Mutating a minibinder against a Barnesiella protein

The target was the organic solvent tolerance-like N-terminal domain-containing protein from Barnesiella.

Target sequence: MLLGGGIIFSSNANKPIENIASFETCISQNVVFRSTQRLKANDGRQIYLYSSGKCELWDGDRLVVTATYRLQNGEVRLLDENGNTIYKGSYRLARDRRNISSLTLAGTTYYKM

Starting minibinder, 67 residues: SRAVRRFFSQNPRAYRASLALRRRKRRMGFSPEDAVEAARNYHLLLNPEDAELAREIERRLEREAAA

A model of the two together, with the target as the first chain:
Amino acid sequence: MLLGGGIIFSSNANKPIENIASFETCISQNVVFRSTQRLKANDGRQIYLYSSGKCELWDGDRLVVTATYRLQNGEVRLLDENGNTIYKGSYRLARDRRNISSLTLAGTTYYKM
Amino acid sequence: SRAVRRFFSQNPRAYRASLALRRRKRRMGFSPEDAVEAARNYHLLLNPEDAELAREIERRLEREAAA
Repeated sequence: MLLGGGIIFSSNANKPIENIASFETCISQNVVFRSTQRLKANDGRQIYLYSSGKCELWDGDRLVVTATYRLQNGEVRLLDENGNTIYKGSYRLARDRRNISSLTLAGTTYYKM
Repeated sequence: SRAVRRFFSQNPRAYRASLALRRRKRRMGFSPEDAVEAARNYHLLLNPEDAELAREIERRLEREAAA
């Protein structure tokens, strides 16, 4: 299991992170945003990623998903209220590394608005 | 954020309509700031006529920050 405390991710980390045992065995950093990230797909659906770690998926005026998100190693995971992963996908950060540029879930790619 | 709080201060009807949703978002684990922003986002999806006010507030705050 990765431990907190900071780690430098390689890009393109699609493999599951394996357990590593040590005094500071695994160090993994979630991507954190200072402001809400708003993204839109070609079909008009929108995803909002909030600074608190919550996200919402909107289809028009209908809220379809509320979840917690985690962004690590190029992988996004959406978690239900019990912490179970309900969706996996990928993301890319903007060059400033402070904002997201795109997010792909269930075959749909959302781009920063 | 300042933009979100200013939006509701300048749109008291939207503020009053948002209270139940804000409380629900807080129970779902949104921070206070994010719950308010989520409520504004929902309002704007349902009331697109208010989007220009929201954009105006954002522009004004950007100019103030650049001064």

All structures and binding effects described here were inferred by computation, and none was observed in an experiment.

Round 1. F30→N + Y42→V was expected to weaken binding severely relative to the starting design. Binder F30, in a loop, had rested against target Y50, K54 and T66, while binder Y42 on helix 3 only grazed target W58. The variant could not be placed on the target with confidence, so its contacts were unknown. Trading a well-packed ring for a small polar amide was a plausible cost, though the two mutations were not separated.

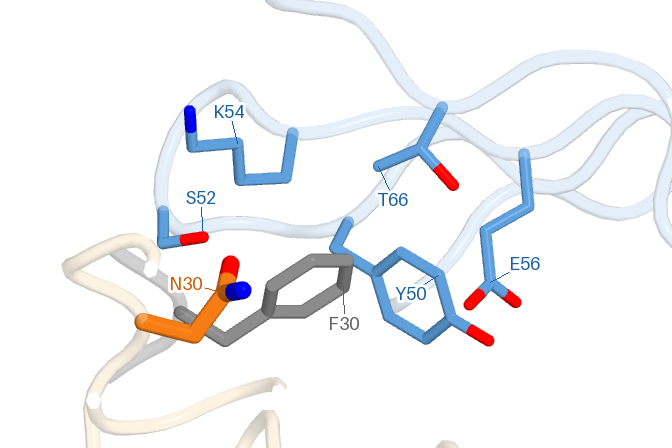
Binder F30→N on the earlier pose near target Y50, K54 and T66, with the old side chain gray, the new one orange and target residues blue. These views use one predicted model apiece and draw its polar contacts as dashes; the discussion ignores those that don't recur across predictions.

Round 2. Predicted binding by the E37→R + R40→V variant fell far behind that of the running best, still the starting design. On binder helix 3, E37 had hydrogen bonded to target T36 and lain against T36 and Y50. Binder R40 had sat close to target R38, a like charge. No reliable pose emerged. Valine should have relieved that repulsion, but arginine at 37 may have restored it nearby while sacrificing a hydrogen bond acceptor.

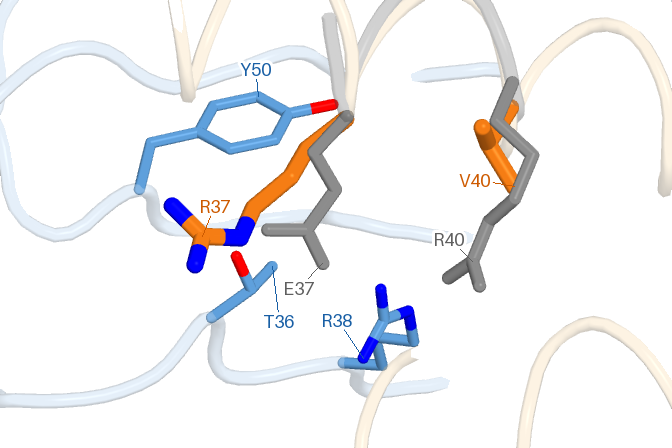
Binder E37→R + R40→V with target T36, R38 and Y50.

Round 3. It would seem that F30→L left predicted affinity for the target much lower. This mutation stood alone, so the loss belonged to binder position 30. Leucine is still hydrophobic, yet the model found no convincing bound arrangement. The likely lesson was that the patch formed by target Y50, K54 and T66 needed the reach and flat face of the phenyl ring.

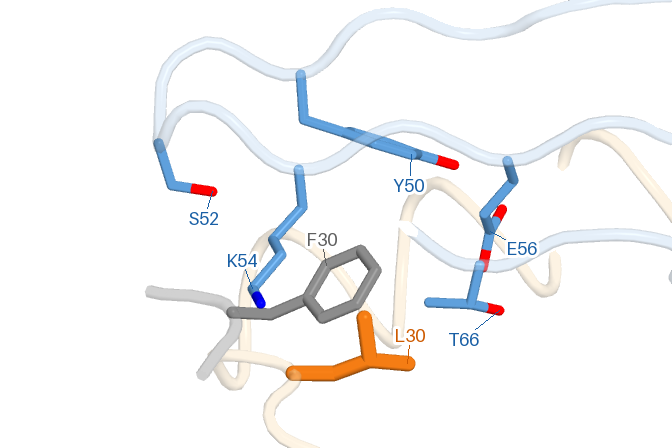
Binder F30→L, overlaid on the earlier pose beside target Y50, K54 and T66.

Round 4. F30→D was expected to weaken binding sharply. A carboxylate in the binder loop might look like a partner for target K54, but there was no trustworthy pose to support such a pairing. Aspartate offers little surface to replace the ring against target Y50 and T66, and it is costly to strip of water. The nearby target E56 may also have repelled it.

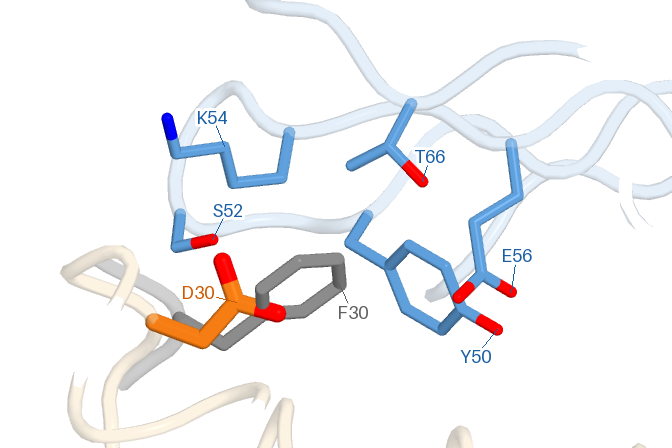
Binder F30→D, overlaid on the earlier pose beside target Y50, K54, E56 and T66.

Round 5. Modelled binding by the F30→R + L45→Q variant trailed that of the running best by a wide margin. Two nonpolar binder contacts were altered together: F30 against target Y50, K54 and T66, and L45 on helix 3 against target W58. The variant's placement was uncertain. Arginine would have brought a positive charge near target K54, a plausible problem, although the glutamine's share could not be judged.

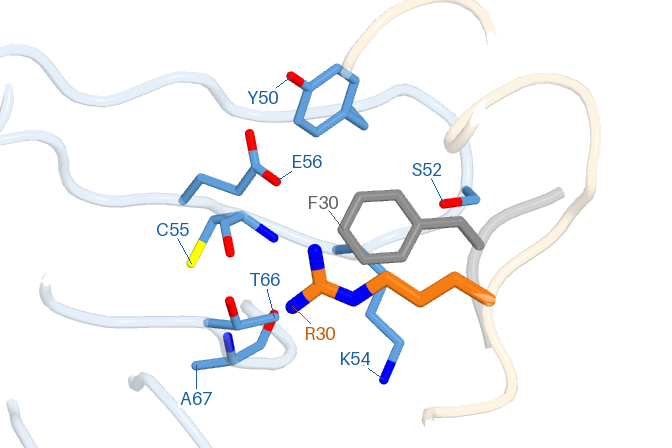
Binder F30→R on the earlier pose, among target Y50, K54, E56 and T66.

Round 6. A38→V + Y42→V appeared to leave computed affinity far lower. Both helix 3 residues had made only glancing contact, binder A38 with target Y50 and E56, and binder Y42 with target W58. Those light contacts did not explain so large a drop, and no dependable pose was available. Valine branches close to the backbone and suits helices less well than alanine, so crowding and a less stable helix were both possible.

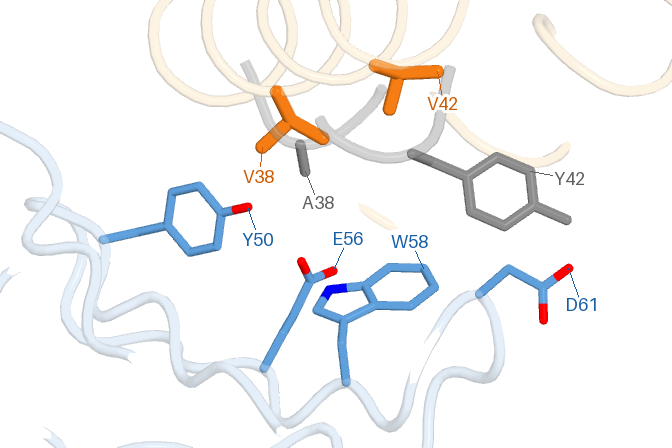
Binder A38→V + Y42→V on the earlier pose, with target Y50, E56, W58 and D61.

Round 7. A38→Y + L46→V was expected to weaken binding greatly. Binder A38 had just brushed target Y50 and E56, whereas binder L46, farther along helix 3, had no consistent partner. The complex could not be modelled with confidence. A tyrosine may have been too bulky for the space around alanine's methyl group, though an effect of valine on the helix could not be excluded.

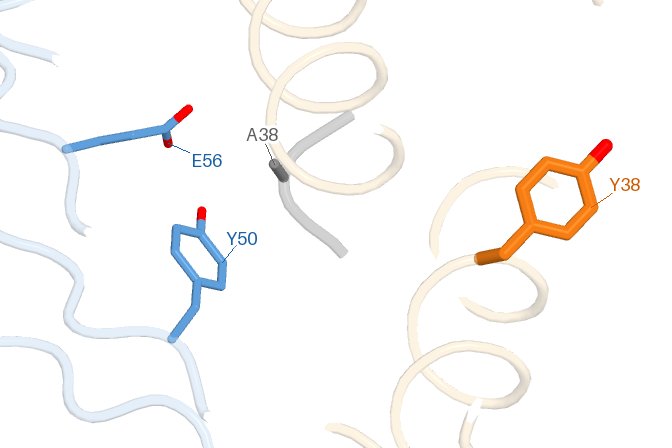
Binder A38→Y on the earlier pose, next to target Y50 and E56.

Round 8. Predicted binding by the Y42→Q + L46→N variant surpassed that of the running best. Binder Q42 settled against target W58, which the tyrosine had only skimmed, and binder N46 lightly touched target D61, where leucine had made no lasting contact. A flexible glutamine may have fitted the indole better than a rigid ring did, and a polar amide may have suited the acidic loop. Neither was tested alone, and both were carried forward in the new running best.

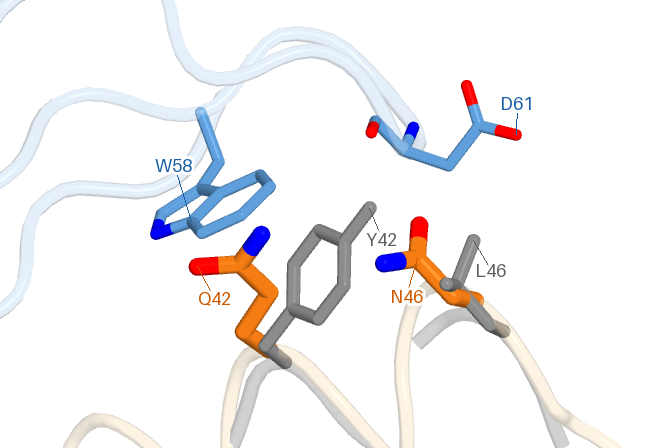
Binder Y42→Q + L46→N with target W58 and D61.

Round 9. It would seem that E37→T + A38→T left modelled affinity much lower. In the running best, binder E37 hydrogen bonded to target T36, and both E37 and A38 leaned on target Y50. The variant had no credible pose. Threonine may have been too short to reach from 37 and too wide to fit at 38, and adjacent branched residues could also have strained helix 3.

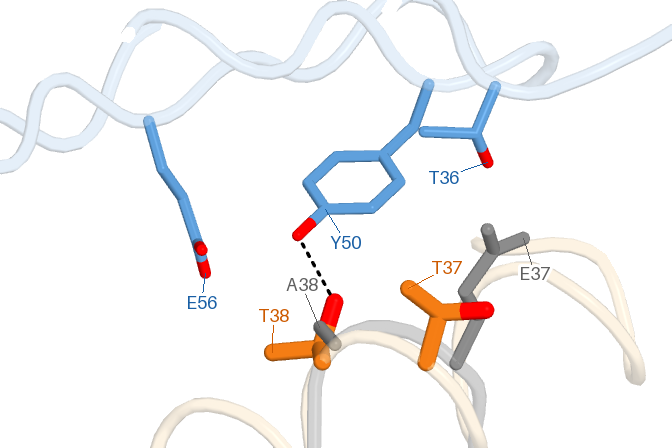
Binder E37→T + A38→T with target T36, Y50 and E56.

Round 10. E37→I + Q42→M was expected to weaken binding heavily. Isoleucine's side chain could not replace the hydrogen bond from binder E37 to target T36. Methionine at binder position 42 could in principle have lain on target W58 as glutamine did, but the pose was too uncertain to tell. Losing the polar contact was a reasonable suspect, without being isolated.

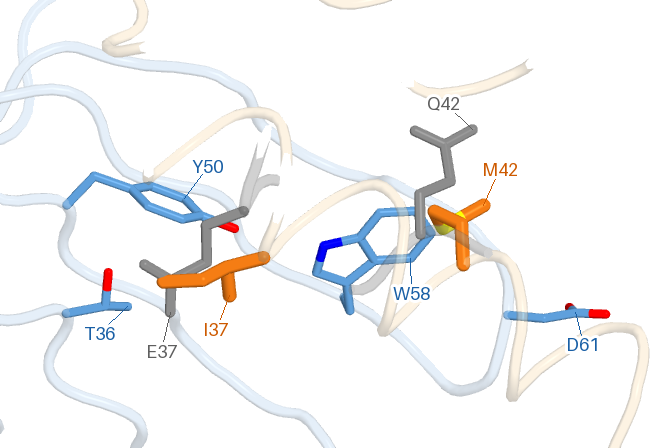
Binder E37→I + Q42→M on the earlier pose, with target T36, Y50, W58 and D61.

Round 11. Computed binding by the D34→N + E37→D variant lagged far behind that of the running best. Binder D34 on helix 3 had gripped a target loop, hydrogen bonding to the backbone of S51 and S52 and to the S52 side chain. Both mutations looked conservative, yet no firm pose remained. Asparagine swaps an acceptor oxygen for a donor group, which may have broken that network, while the shorter aspartate at 37 may have fallen short of target T36.

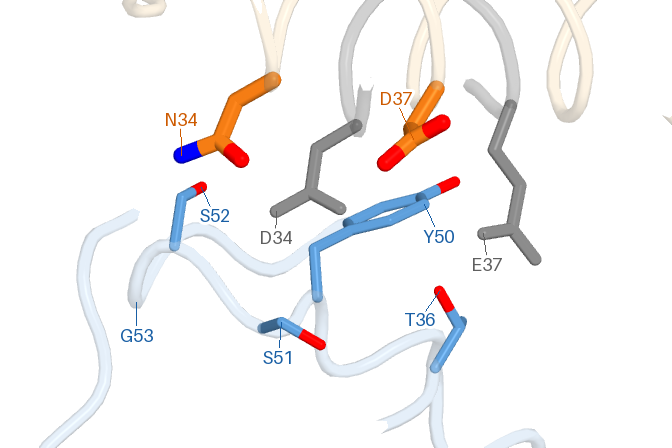
Binder D34→N + E37→D on the earlier pose, with target T36, Y50, S51 and S52.

Round 12. L45→I + E58→Q seemed to leave predicted affinity about where it was. Binder I45 kept leucine's contact with target W58 and also reached target D61. On binder helix 4, E58 had formed a salt bridge with target R38, and Q58 made no stable contact. Either both mutations mattered little or a gain offset a loss. Neither was kept.

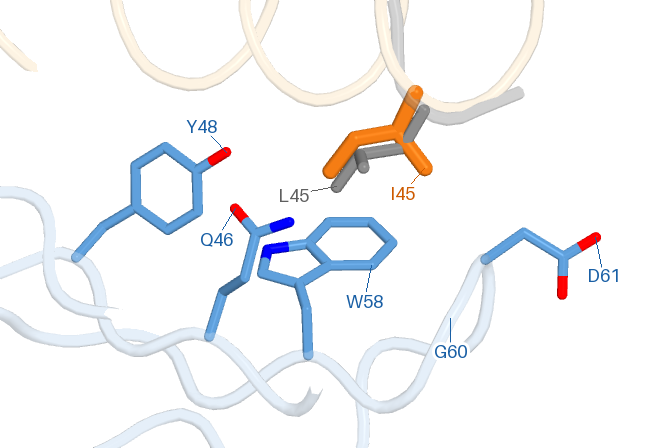
Binder L45→I among target Q46, Y48, W58, G60 and D61.

Round 13. N41→P + Q42→R was expected to weaken binding drastically. Binder N41 on helix 3 had touched target Y48 and hydrogen bonded to target Y50, and proline did neither. The binder shifted, with its R42 hydrogen bonding to target Q46, Y48 and the backbone of G60. Meanwhile binder E37 lost its hydrogen bond to target T36, binder L45 left target W58, and binder E58 lost its salt bridge to target R38. Proline may have distorted the helix, and the new bonds evidently did not compensate.

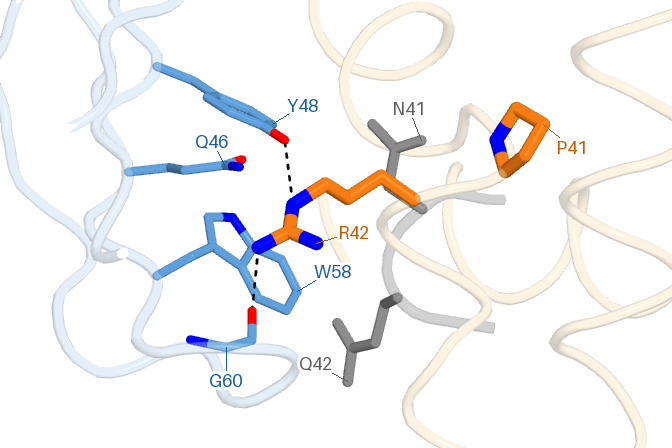
Binder N41→P + Q42→R with target Q46, Y48, W58 and G60, the old binder overlaid on the new pose.

Round 14. Predicted binding by the Q42→R + E58→Q variant trailed that of the running best. Binder R42 still lay against target W58, but binder Q58 gave up the salt bridge to target R38. That arginine instead formed a salt bridge with binder E37 and a hydrogen bond with binder N41. Since E58→Q had been tolerated in round 12, arginine at 42 was a suspect, but the accompanying mutations differed and the contacts gave no clear explanation.

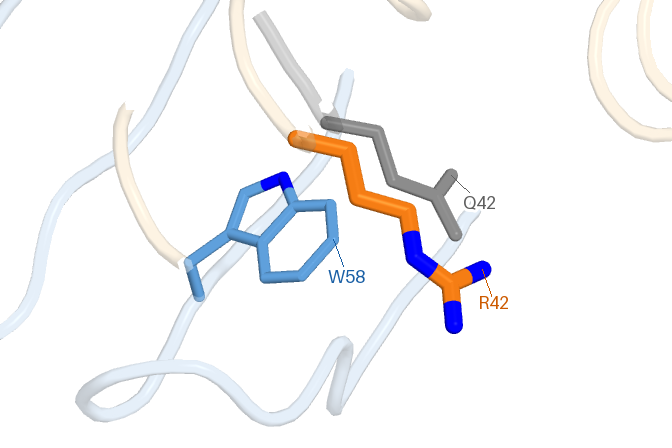
Binder Q42→R beside target W58.

Round 15. It would seem that N41→E + E58→Y left computed affinity far lower. The mutations replaced binder N41, the partner of target Y48 and Y50, and removed the binder charge that had paired with target R38. No reliable complex was obtained. A glutamate between the two target tyrosines may have been costly to bury, but its effect could not be separated from that of the new ring on helix 4.

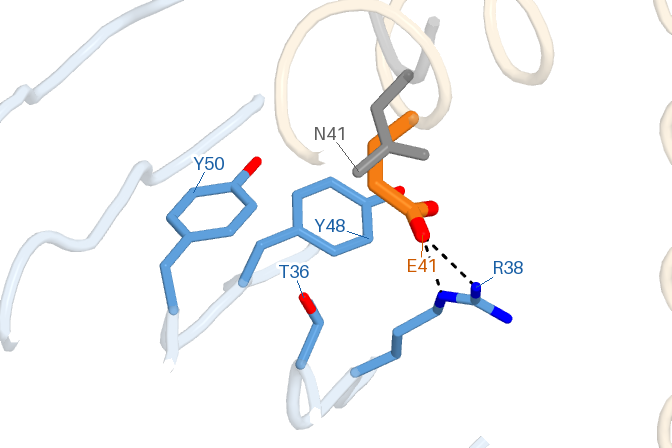
Binder N41→E with target T36, R38, Y48 and Y50.

Round 16. D34→E + A38→V was expected to weaken binding severely. Glutamate kept the charge of binder D34, but its extra methylene may have pushed the carboxylate out of register with target S51 and S52. Valine added bulk where binder A38 met target Y50. With no dependable pose, either or both could have been responsible, and A38→V had also been part of the large loss in round 6.

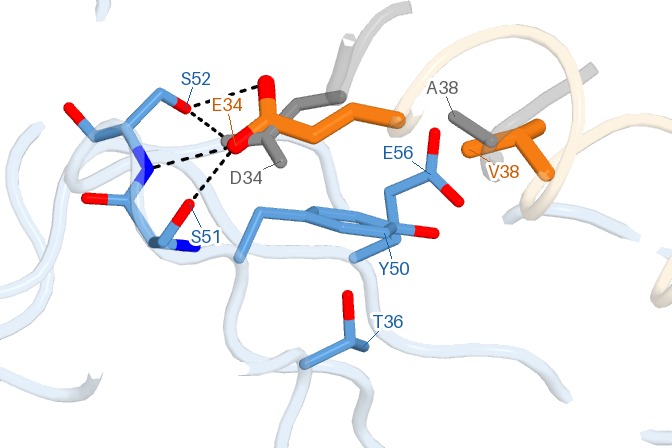
Binder D34→E + A38→V with target Y50, S51, S52 and E56.

Round 17. Modelled binding by the F30→V + Q42→D variant fell far short of that of the running best. There, binder F30 covered target Y50, K54, E56 and T66, and binder Q42 rested on target W58. The variant's position was unresolved. Valine probably could not span the phenylalanine's patch, in line with the leucine result, and aspartate would have put a short, charged group beside the indole.

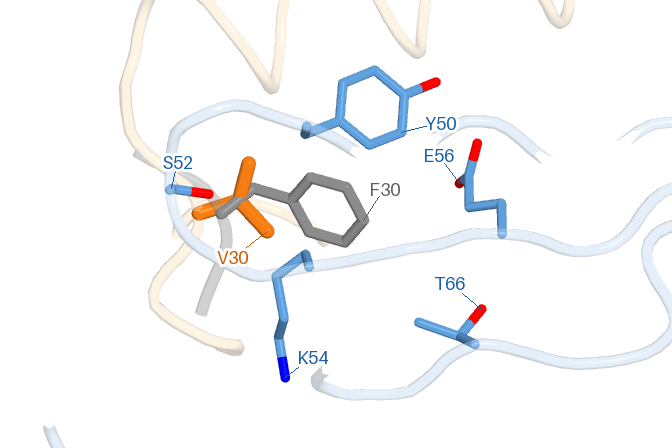
Binder F30→V on the earlier pose, near target Y50, K54, E56 and T66.

Round 18. It would seem that L45→H left predicted affinity much higher. Binder L45 had contacted only target W58. Histidine kept that contact, added packing against target Q46 and Y48, and hydrogen bonded to target Y48 and the backbone of G60. As a lone mutation, it earned the credit. A flat ring carrying polar nitrogens apparently suited a site that offered both aromatic surfaces and hydrogen bond partners. H45 joined Q42 and N46 in the running best.

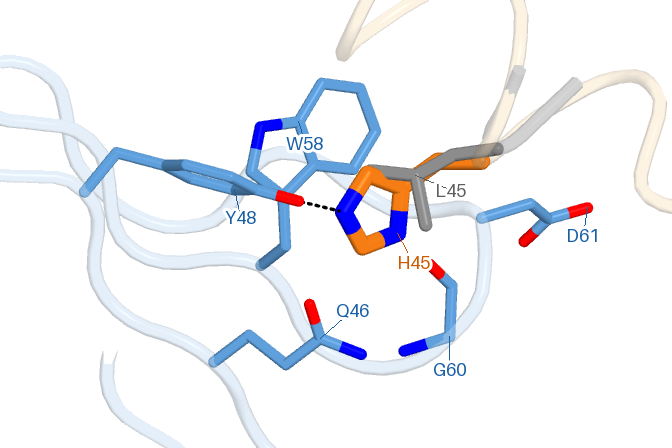
Binder L45→H among target Q46, Y48, W58, G60 and D61.

Round 19. N41→Y + N46→Q was expected to improve binding. Binder Y41 lay against target R38 and Y48, giving up asparagine's hydrogen bond to target Y50. Binder Q46 pressed on target W58 and D61, which N46 had only grazed, and hydrogen bonded to the D61 backbone. Elsewhere, target R38 was no longer close to binder R40 but lost its salt bridge with binder E58, and binder H45 lost contact with target Q46. Broader packing and less repulsion may have outweighed those losses. Both mutations were kept, with their shares unresolved.

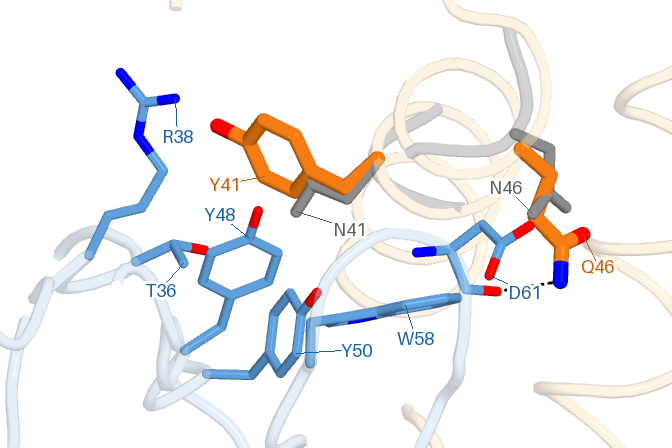
Binder N41→Y + N46→Q with target R38, Y48, Y50, W58 and D61.

The best design overall was the round 19 variant, which differed from the start by N41→Y + Y42→Q + L45→H + L46→Q. Its predicted binding was far better than that of the starting design, and its interface was modelled with confidence.

Final sequence: SRAVRRFFSQNPRAYRASLALRRRKRRMGFSPEDAVEAARYQHLHQNPEDAELAREIERRLEREAAA

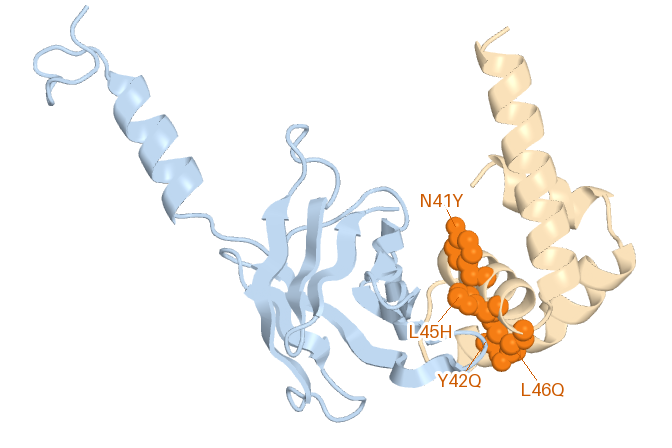
The whole final complex, with the target pale blue, the binder pale orange and side chains that differ from the start as orange spheres.

The predictions favored a binder that preserved a close fit around target Y50. That meant phenylalanine at binder position 30, where even leucine was a large predicted loss. It also meant aspartate at 34 for the target's S51 and S52 loop, glutamate at 37 for target T36, and a small alanine at 38 against target Y50, although those three were only ever changed in double mutants. On binder helix 2, K25 formed a salt bridge with target E56, and M28 contacted target T66 and made a backbone hydrogen bond to target K54. Neither was varied.

The predicted gains lay farther along helix 3, facing target Y48, W58 and the G60 and D61 loop, where the favored side chains combined packing surface with polar groups. Histidine at binder position 45 had the clearest support, while tyrosine at 41 and glutamines at 42 and 46 were favored as parts of pairs. The salt bridge from binder E58 appeared dispensable. The predictions argued against smaller or charged residues at 30, altered length or chemistry at 34 and 37, and added bulk at 38. On the weaker evidence of paired mutations, they also disfavored proline or glutamate at 41 and a charge at 42.